Designing a nanobody against a PASTA domain

A protein surface that mixes exposed hydrophobic side chains with acidic groups and bare backbone poses a double problem: a binder must cover the greasy parts while replacing the hydrogen bonds that the polar parts make with water. Here that surface belongs to a beta-lactam-binding protein with a PASTA domain, from Actinomycetospora.

Target sequence: MSEDTATTSSRPAARVPELTGVPVSEAHDRALDAGLLAVPENAFHTAAGRAHVGRQDPEPGTSVETGSIVRIWISSD

Starting nanobody: QVQLVESGGGLVQAGGSLRLSCAASGFTSSKRAIYWYRQAPGKEREWVAAIVTDNGAAEYADSVKGRFTISRDNAKNTVYLQMNSLKPEDTAVYYCYVYVGGSYWGQGTQVTVSA

The two are predicted to dock like this:
Amino acid sequence: MSEDTATTSSRPAARVPELTGVPVSEAHDRALDAGLLAVPENAFHTAAGRAHVGRQDPEPGTSVETGSIVRIWISSD
Amino acid sequence: QVQLVESGGGLVQAGGSLRLSCAASGFTSSKRAIYWYRQAPGKEREWVAAIVTDNGAAEYADSVKGRFTISRDNAKNTVYLQMNSLKPEDTAVYYCYVYVGGSYWGQGTQVTVSA
Repeated sequence: MSEDTATTSSRPAARVPELTGVPVSEAHDRALDAGLLAVPENAFHTAAGRAHVGRQDPEPGTSVETGSIVRIWISSD
Repeated sequence: QVQLVESGGGLVQAGGSLRLSCAASGFTSSKRAIYWYRQAPGKEREWVAAIVTDNGAAEYADSVKGRFTISRDNAKNTVYLQMNSLKPEDTAVYYCYVYVGGSYWGQGTQVTVSA
């Protein structure tokens, strides 16, 4: 049996948007519009305009609480 | 112009506490988040905590949950990181970070936790 993870959530649900393939600036905007926060796991990357999200966690469509974090990994290329 | 200034770092014994401050200016805090990151010697910078400026919702990295608390004072446009039960592995330079049309970092504040 998995851990007790479905306990006392009282916040409204939000859906994780598609951020993969999106420029970092747009990814932050999309997350905020969905009521979520994008958290750059490799935030030292500063190549504005050329950097995009290479991976995200949770996956798009996942139901989470409003205010939750979406982890993004920035890829240059 | 966006500026972030960290303060409150220092030397502390394991088990001790410190409170870091991040004074922010040059942007409207509405619909934004302010993040804490840290970088230990020889390691990549890693995320520690974040707070949503509008509603105060906070999230933490697993390694600090239950020990660190992020909070804000919107009147002062300042974010705090209360660090309790500090461990030597928390030793790092702590940076605040904001994304406002671009990435902005503070200069960092050193936290050293001795055994």

Nothing here is assayed; all structures and effects on binding are a model's predictions. Residues are numbered sequentially along each chain, not by an antibody scheme.

The site comprises a helix (target V24, S25, H28, D29, L32 and D33), strands (L37 to P40, and I69) and adjoining loops (E41, G67 and S68). Each round edits the baseline, meaning the best design so far, and is judged against it.

Round 1. The edit is Y99H, in CDR3, where the tyrosine rests against target V24, S25 and H28. For predicted binding, Y99H is beneficial. Histidine keeps those contacts and adds a hydrogen bond to target S25, which may explain the gain, although binder Y37 leaves target A43. The edit joins the baseline.

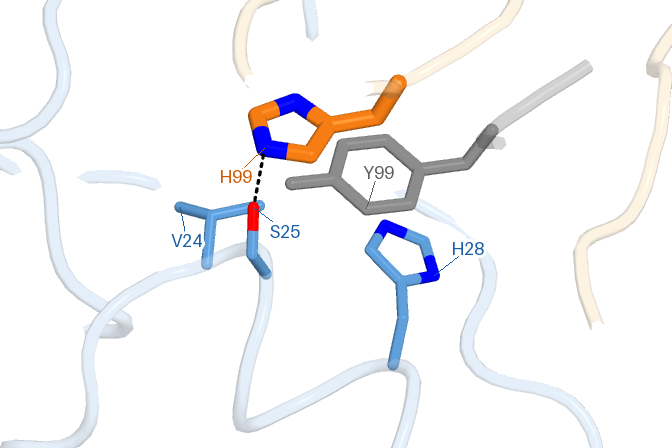
Y99H beside target V24, S25 and H28, with the old side chain gray, the new one orange and target residues blue. Each close-up shows one of several predicted models, with close polar atoms joined by dashes; the text follows the consensus of the predictions, so the two can differ.

Round 2. S103V replaces a CDR3 serine that only grazes target A47. With this edit, the nanobody is expected to bind more tightly. Valine settles on target V24, binder Y97 gains packing and a hydrogen bond with target H28, and binder Y35 shifts from target P40 to L37. The hydrophobic pairing and the resettled interface probably outweigh what binder H99 gives up, its V24 contact and S25 hydrogen bond. S103V is kept.

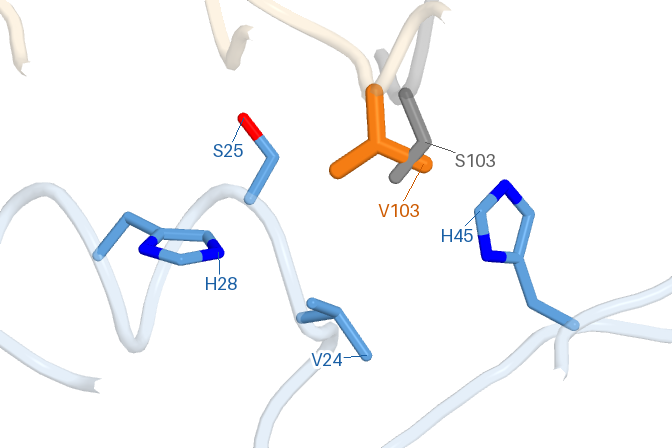
S103V near target V24, S25, H28 and H45, with the old binder laid onto the new pose.

Round 3. Y35L/G102A alters CDR1 and CDR3. Binder Y35 lies across target H28, L37, A38 and V39, hydrogen bonding to H28 and the A38 backbone, while the glycine's backbone bonds to target S25. Modelled binding is worse than that of the baseline. Leucine reaches only V39, and alanine finds no lasting partner. Losing the tyrosine's ring and hydroxyl is a plausible cause, but the edits are not separated. Neither is kept.

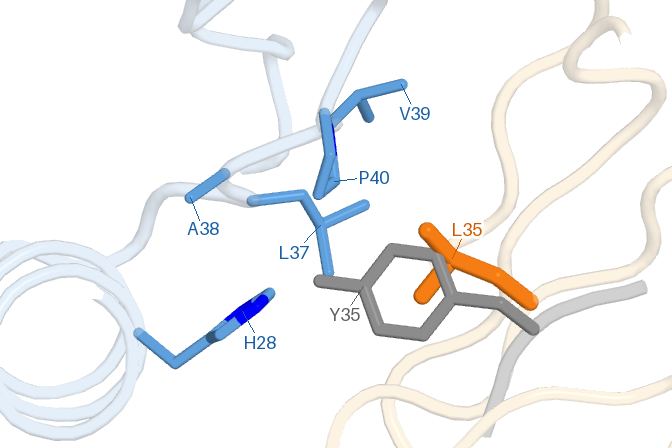
Y35L with target H28, L37, A38, V39 and P40.

Round 4. Y97R changes a CDR3 tyrosine that hydrogen bonds to target H28 and leans on both H28 and P40. This variant is predicted to bind far less tightly than the baseline. No reliable bound arrangement emerges, so new contacts cannot be read. A flexible, charged arginine presumably cannot stand in for a flat ring against the histidine. Y97 stays.

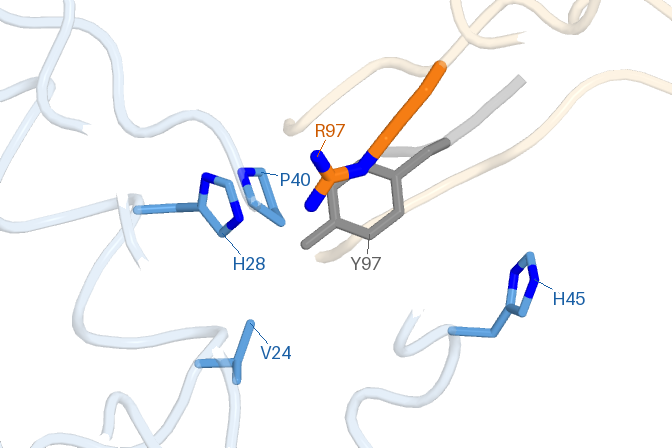
Y97R with target V24, H28, P40 and H45.

Round 5. V52E/A57I falls in CDR2, where the valine touches target L32 and the alanine has no persistent contact. The variant is predicted to gain affinity. Glutamate spans target L32 and L37, probably through its methylene groups, and isoleucine reaches target G67. Wider coverage by CDR2 may be the reason, even though binder Y35 leaves target L37 and binder V103 leaves target V24. Neither edit can be credited alone, and both carry forward.

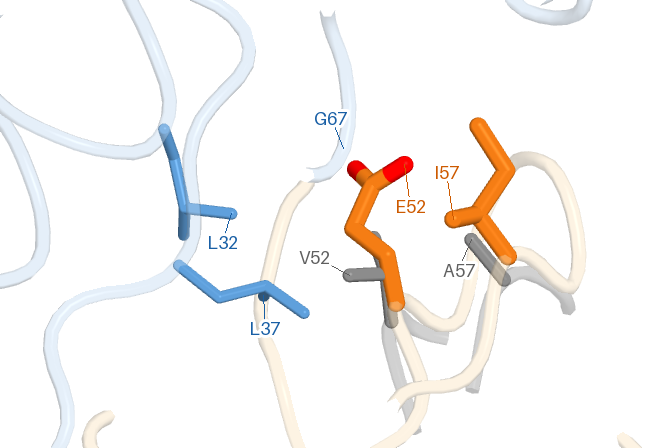
V52E/A57I with target L32, L37 and G67.

Round 6. R32V/D54Y/E59Q/G101Y involves all three CDRs. Binder E59 sits against target L37 and I69, the arginine and glycine merely brush target L32 and S25 respectively, and the aspartate has no steady partner. For computed binding, the set is beneficial. Q59 keeps its packing and adds a hydrogen bond to the target G67 backbone, while the other new residues stay peripheral. Elsewhere, binder K31 trades a bond to the target L32 backbone for a salt bridge with D33, the binder H99 backbone bonds to target S25, and binder V103 returns to target V24. Any of these could contribute, and all four edits are kept.

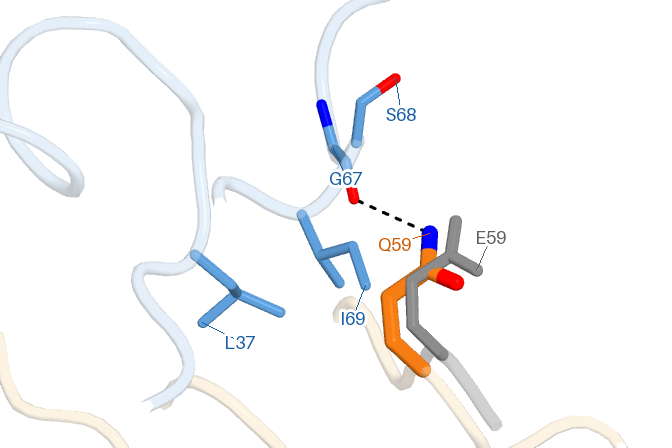
E59Q with target L37, G67, S68 and I69.

Round 7. Y101K replaces a CDR3 tyrosine that skims target S25. With lysine in place, the nanobody is expected to bind about as before. The new side chain is equally marginal, and the backbone bond to S25 passes from binder H99 to G102. Position 101 seems too lightly engaged for its chemistry to count. The baseline is unchanged.

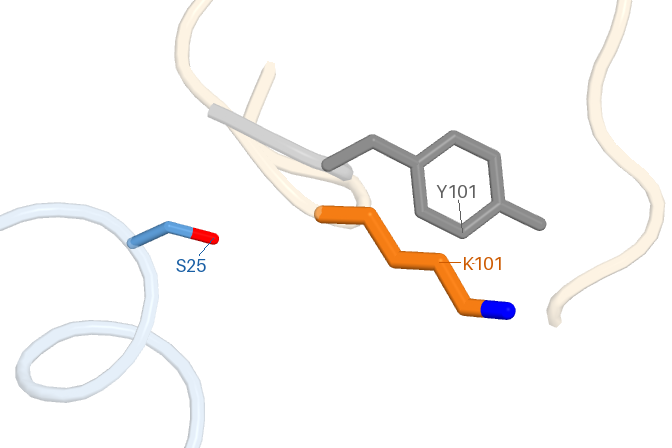
Y101K beside target S25.

Round 8. In K31E/Y35S/I57Y/H99N, the outgoing lysine touches target L32 and pairs with D33, the tyrosine holds target H28, A38 and V39, the isoleucine meets target G67, and the histidine engages target S25 and H28. Predicted binding is far worse than that of the baseline. The model cannot place this variant with confidence. Glutamate may be repelled by target D33, and serine may leave a hollow where the ring was, but the blame cannot be apportioned. The set is discarded.

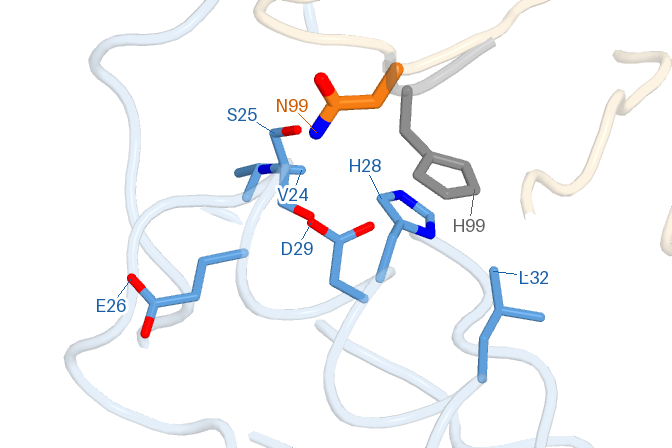
H99N near target S25, H28, D29 and L32, with the variant laid onto the earlier design's pose.

Round 9. Q59E restores the original residue in place of a CDR2 glutamine that lies on target L37 and I69 and bonds to the G67 backbone. Taken alone, it is predicted to bind less tightly than the baseline. Glutamate preserves the packing but loses the hydrogen bond, and the links from binder V103 to target V24 and from the H99 backbone to target S25 also go. The likely reason is that an amide can donate a hydrogen to a backbone carbonyl, whereas a carboxylate cannot. Q59 stays, and probably accounts for some of the gain in round 6.

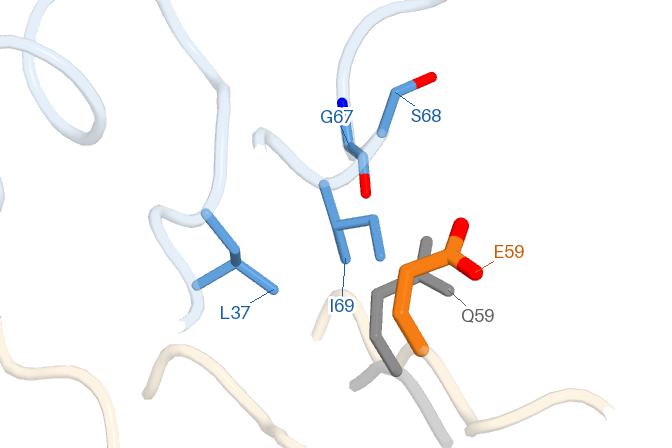
Q59E with target L37, G67, S68 and I69.

Round 10. I57F/H99Y replaces the isoleucine on target G67 and the histidine that touches target H28 and bonds through its backbone to S25. The variant is expected to keep roughly the affinity of the baseline. Phenylalanine extends to target R11 and T66, while tyrosine covers target S25, H28, D29 and L32 and hydrogen bonds to D29. However, binder Q59 leaves target L37 and binder V103 leaves target V24, so gains and losses may cancel. Neither edit is adopted.

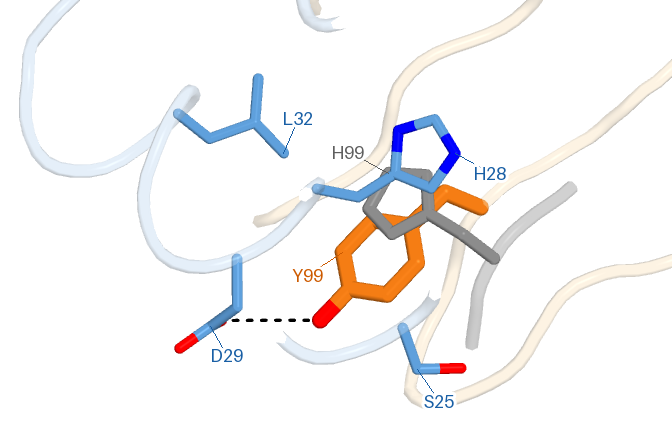
H99Y with target S25, H28, D29 and L32.

Round 11. Y101M again replaces the tyrosine at the fringe of target S25. For predicted binding, the edit is inconsequential. Methionine hardly reaches S25 either, and the backbone bond again moves from binder H99 to G102. Aromatic, charged and flexible nonpolar residues fare alike here, suggesting that this side chain does little. Y101 remains.

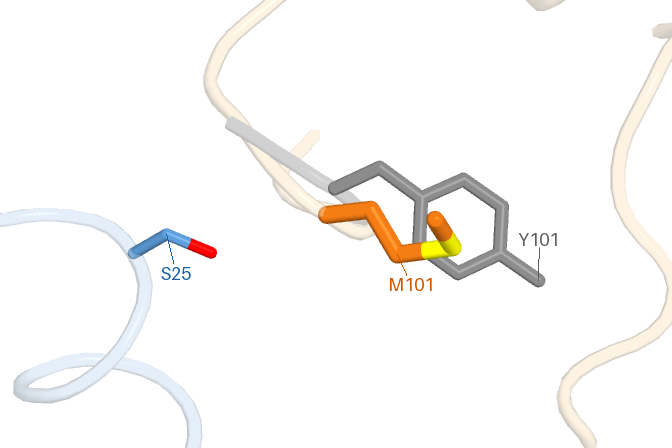
Y101M beside target S25.

Round 12. V103F enlarges the CDR3 valine that rests on target V24. With this edit, the nanobody is modelled to bind more loosely. Phenylalanine retains V24 and adds target T46 and A51, but binder Y97 loses its packing and hydrogen bond with target H28. The bulky ring appears to win peripheral contacts at the cost of central ones. Valine stays.

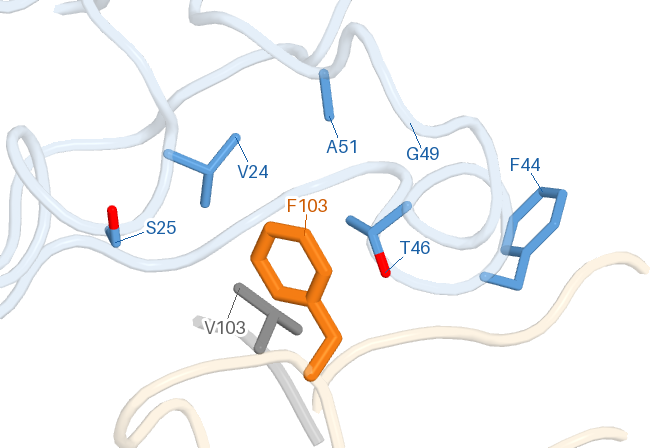
V103F with target V24, S25, F44, T46, G49 and A51.

Round 13. H99Y now comes by itself, replacing the histidine that lies against target H28 and makes a backbone bond to S25. Computed binding is on par with that of the baseline. Tyrosine again spreads along the helix and bonds to target D29, and binder K31 gains a salt bridge to D29, while binder V103 loses target V24. The advantage of histidine in round 1 thus seems to depend on the surrounding design, which has since changed. H99 is retained.

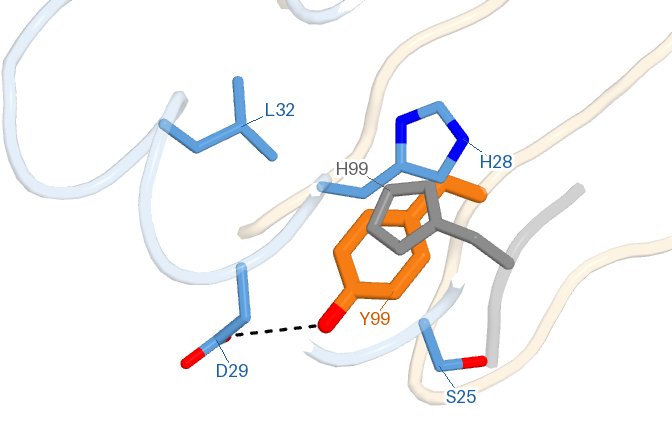
H99Y alongside target S25, H28, D29 and L32.

Round 14. Q59S/Y97F changes the glutamine that engages target L37, I69 and the G67 backbone, and the tyrosine that touches and hydrogen bonds to target H28. This variant is predicted to bind much less tightly than the baseline. The nanobody shifts on the target, serine scarcely reaches the glutamine's partners, and phenylalanine sits on target P40 instead of H28. Each edit removes a hydrogen bond that probably helps position the binder, though their separate costs are unknown. Both are dropped.

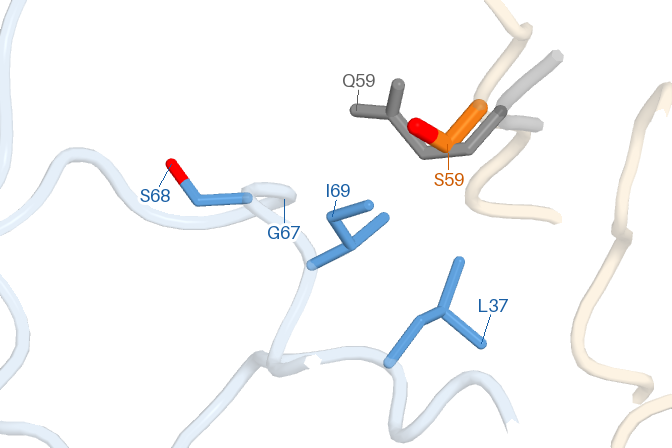
Q59S with target L37, G67, S68 and I69.

Round 15. In E52D/Y97H/H99N/G102R, the outgoing glutamate spans target L32 and L37, the tyrosine and histidine both contact target H28, the histidine's backbone bonds to target S25, and the glycine grazes S25. The variant is expected to lose a great deal of affinity. In an altered binding position, aspartate reaches only L32, binder H97 moves to target A43, asparagine stays on H28, and arginine brushes target A47 and G49. The shorter side chains may fail to span the site, but no single edit is isolated. The baseline stands.

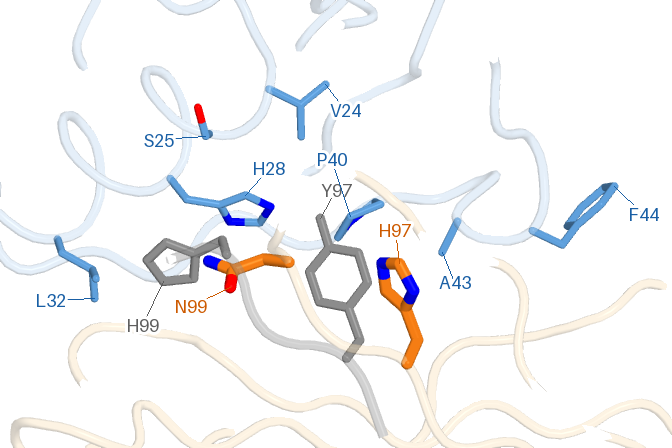
Y97H/H99N with target V24, S25, H28, L32, P40, A43 and F44.

Round 16. Y35R replaces the CDR1 tyrosine that covers target H28, A38 and V39 and bonds to H28 and the A38 backbone. For predicted binding, the edit is severely harmful. Arginine preserves those hydrogen bonds but packs only against target L37, which binder E52 and Q59 no longer reach. Hydrogen bonds alone therefore seem insufficient: the ring's packing, or its lack of charge, probably matters too. Y35 stays.

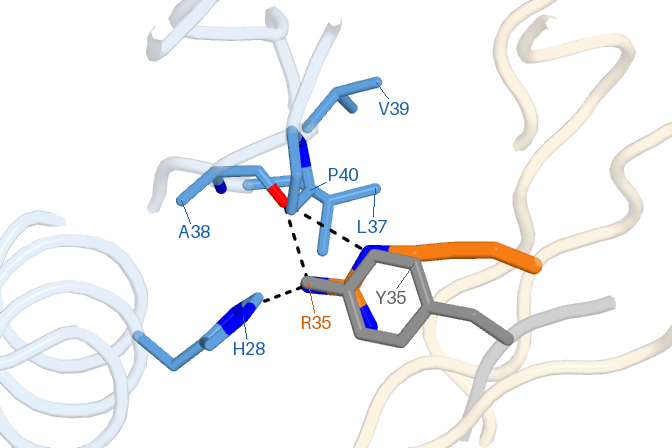
Y35R with target H28, L37, A38, V39 and P40.

The best design is the baseline set in round 6. It carries R32V/V52E/D54Y/A57I/E59Q/Y99H/G101Y/S103V and is predicted to bind far better than the starting nanobody, with a confidently modelled interface.

Final sequence: QVQLVESGGGLVQAGGSLRLSCAASGFTSSKVAIYWYRQAPGKEREWVAAIETYNGIAQYADSVKGRFTISRDNAKNTVYLQMNSLKPEDTAVYYCYVHVYGVYWGQGTQVTVSA

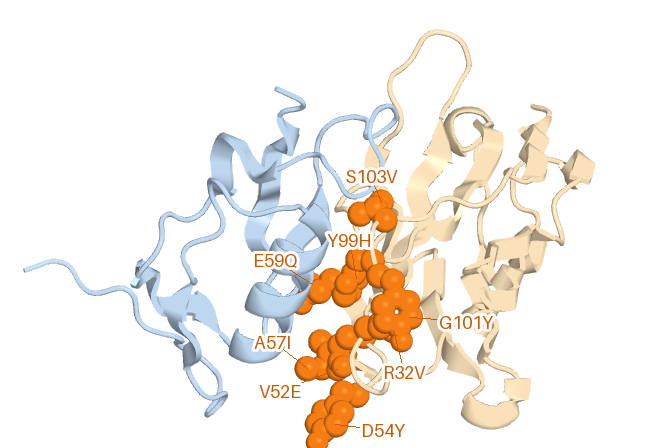
The final complex, with the target pale blue, the binder pale orange and the side chains that differ from the start as orange spheres.

What does this target want from a binder? At the centre, the predictions favor tyrosines at binder positions 35 and 97, each offering a ring and a hydroxyl to target H28, with Y35 also engaging the strand at A38 and V39. They favor glutamine at binder position 59, long enough to lie on target L37 and I69 and able to donate to the G67 backbone. At binder position 103, beside target V24, compact valine does better than serine or phenylalanine.

Around this core, binder E52 and I57 are favored as a pair, covering target L32, L37 and G67. Binder K31 supplies a positive charge opposite target D33, while framework Y37 bonds to the target P40 backbone and framework W47 covers target V39 and I69, though none of these is tested alone. Binder position 99 accepts histidine or tyrosine in the final setting, and position 101 accepts tyrosine, lysine or methionine.

The predictions argue against arginine in place of either central tyrosine, a carboxylate at 59, a bulky ring at 103, and shortening several contact residues together. Extra contacts at the rim bring no expected gain when they loosen the hold on target H28.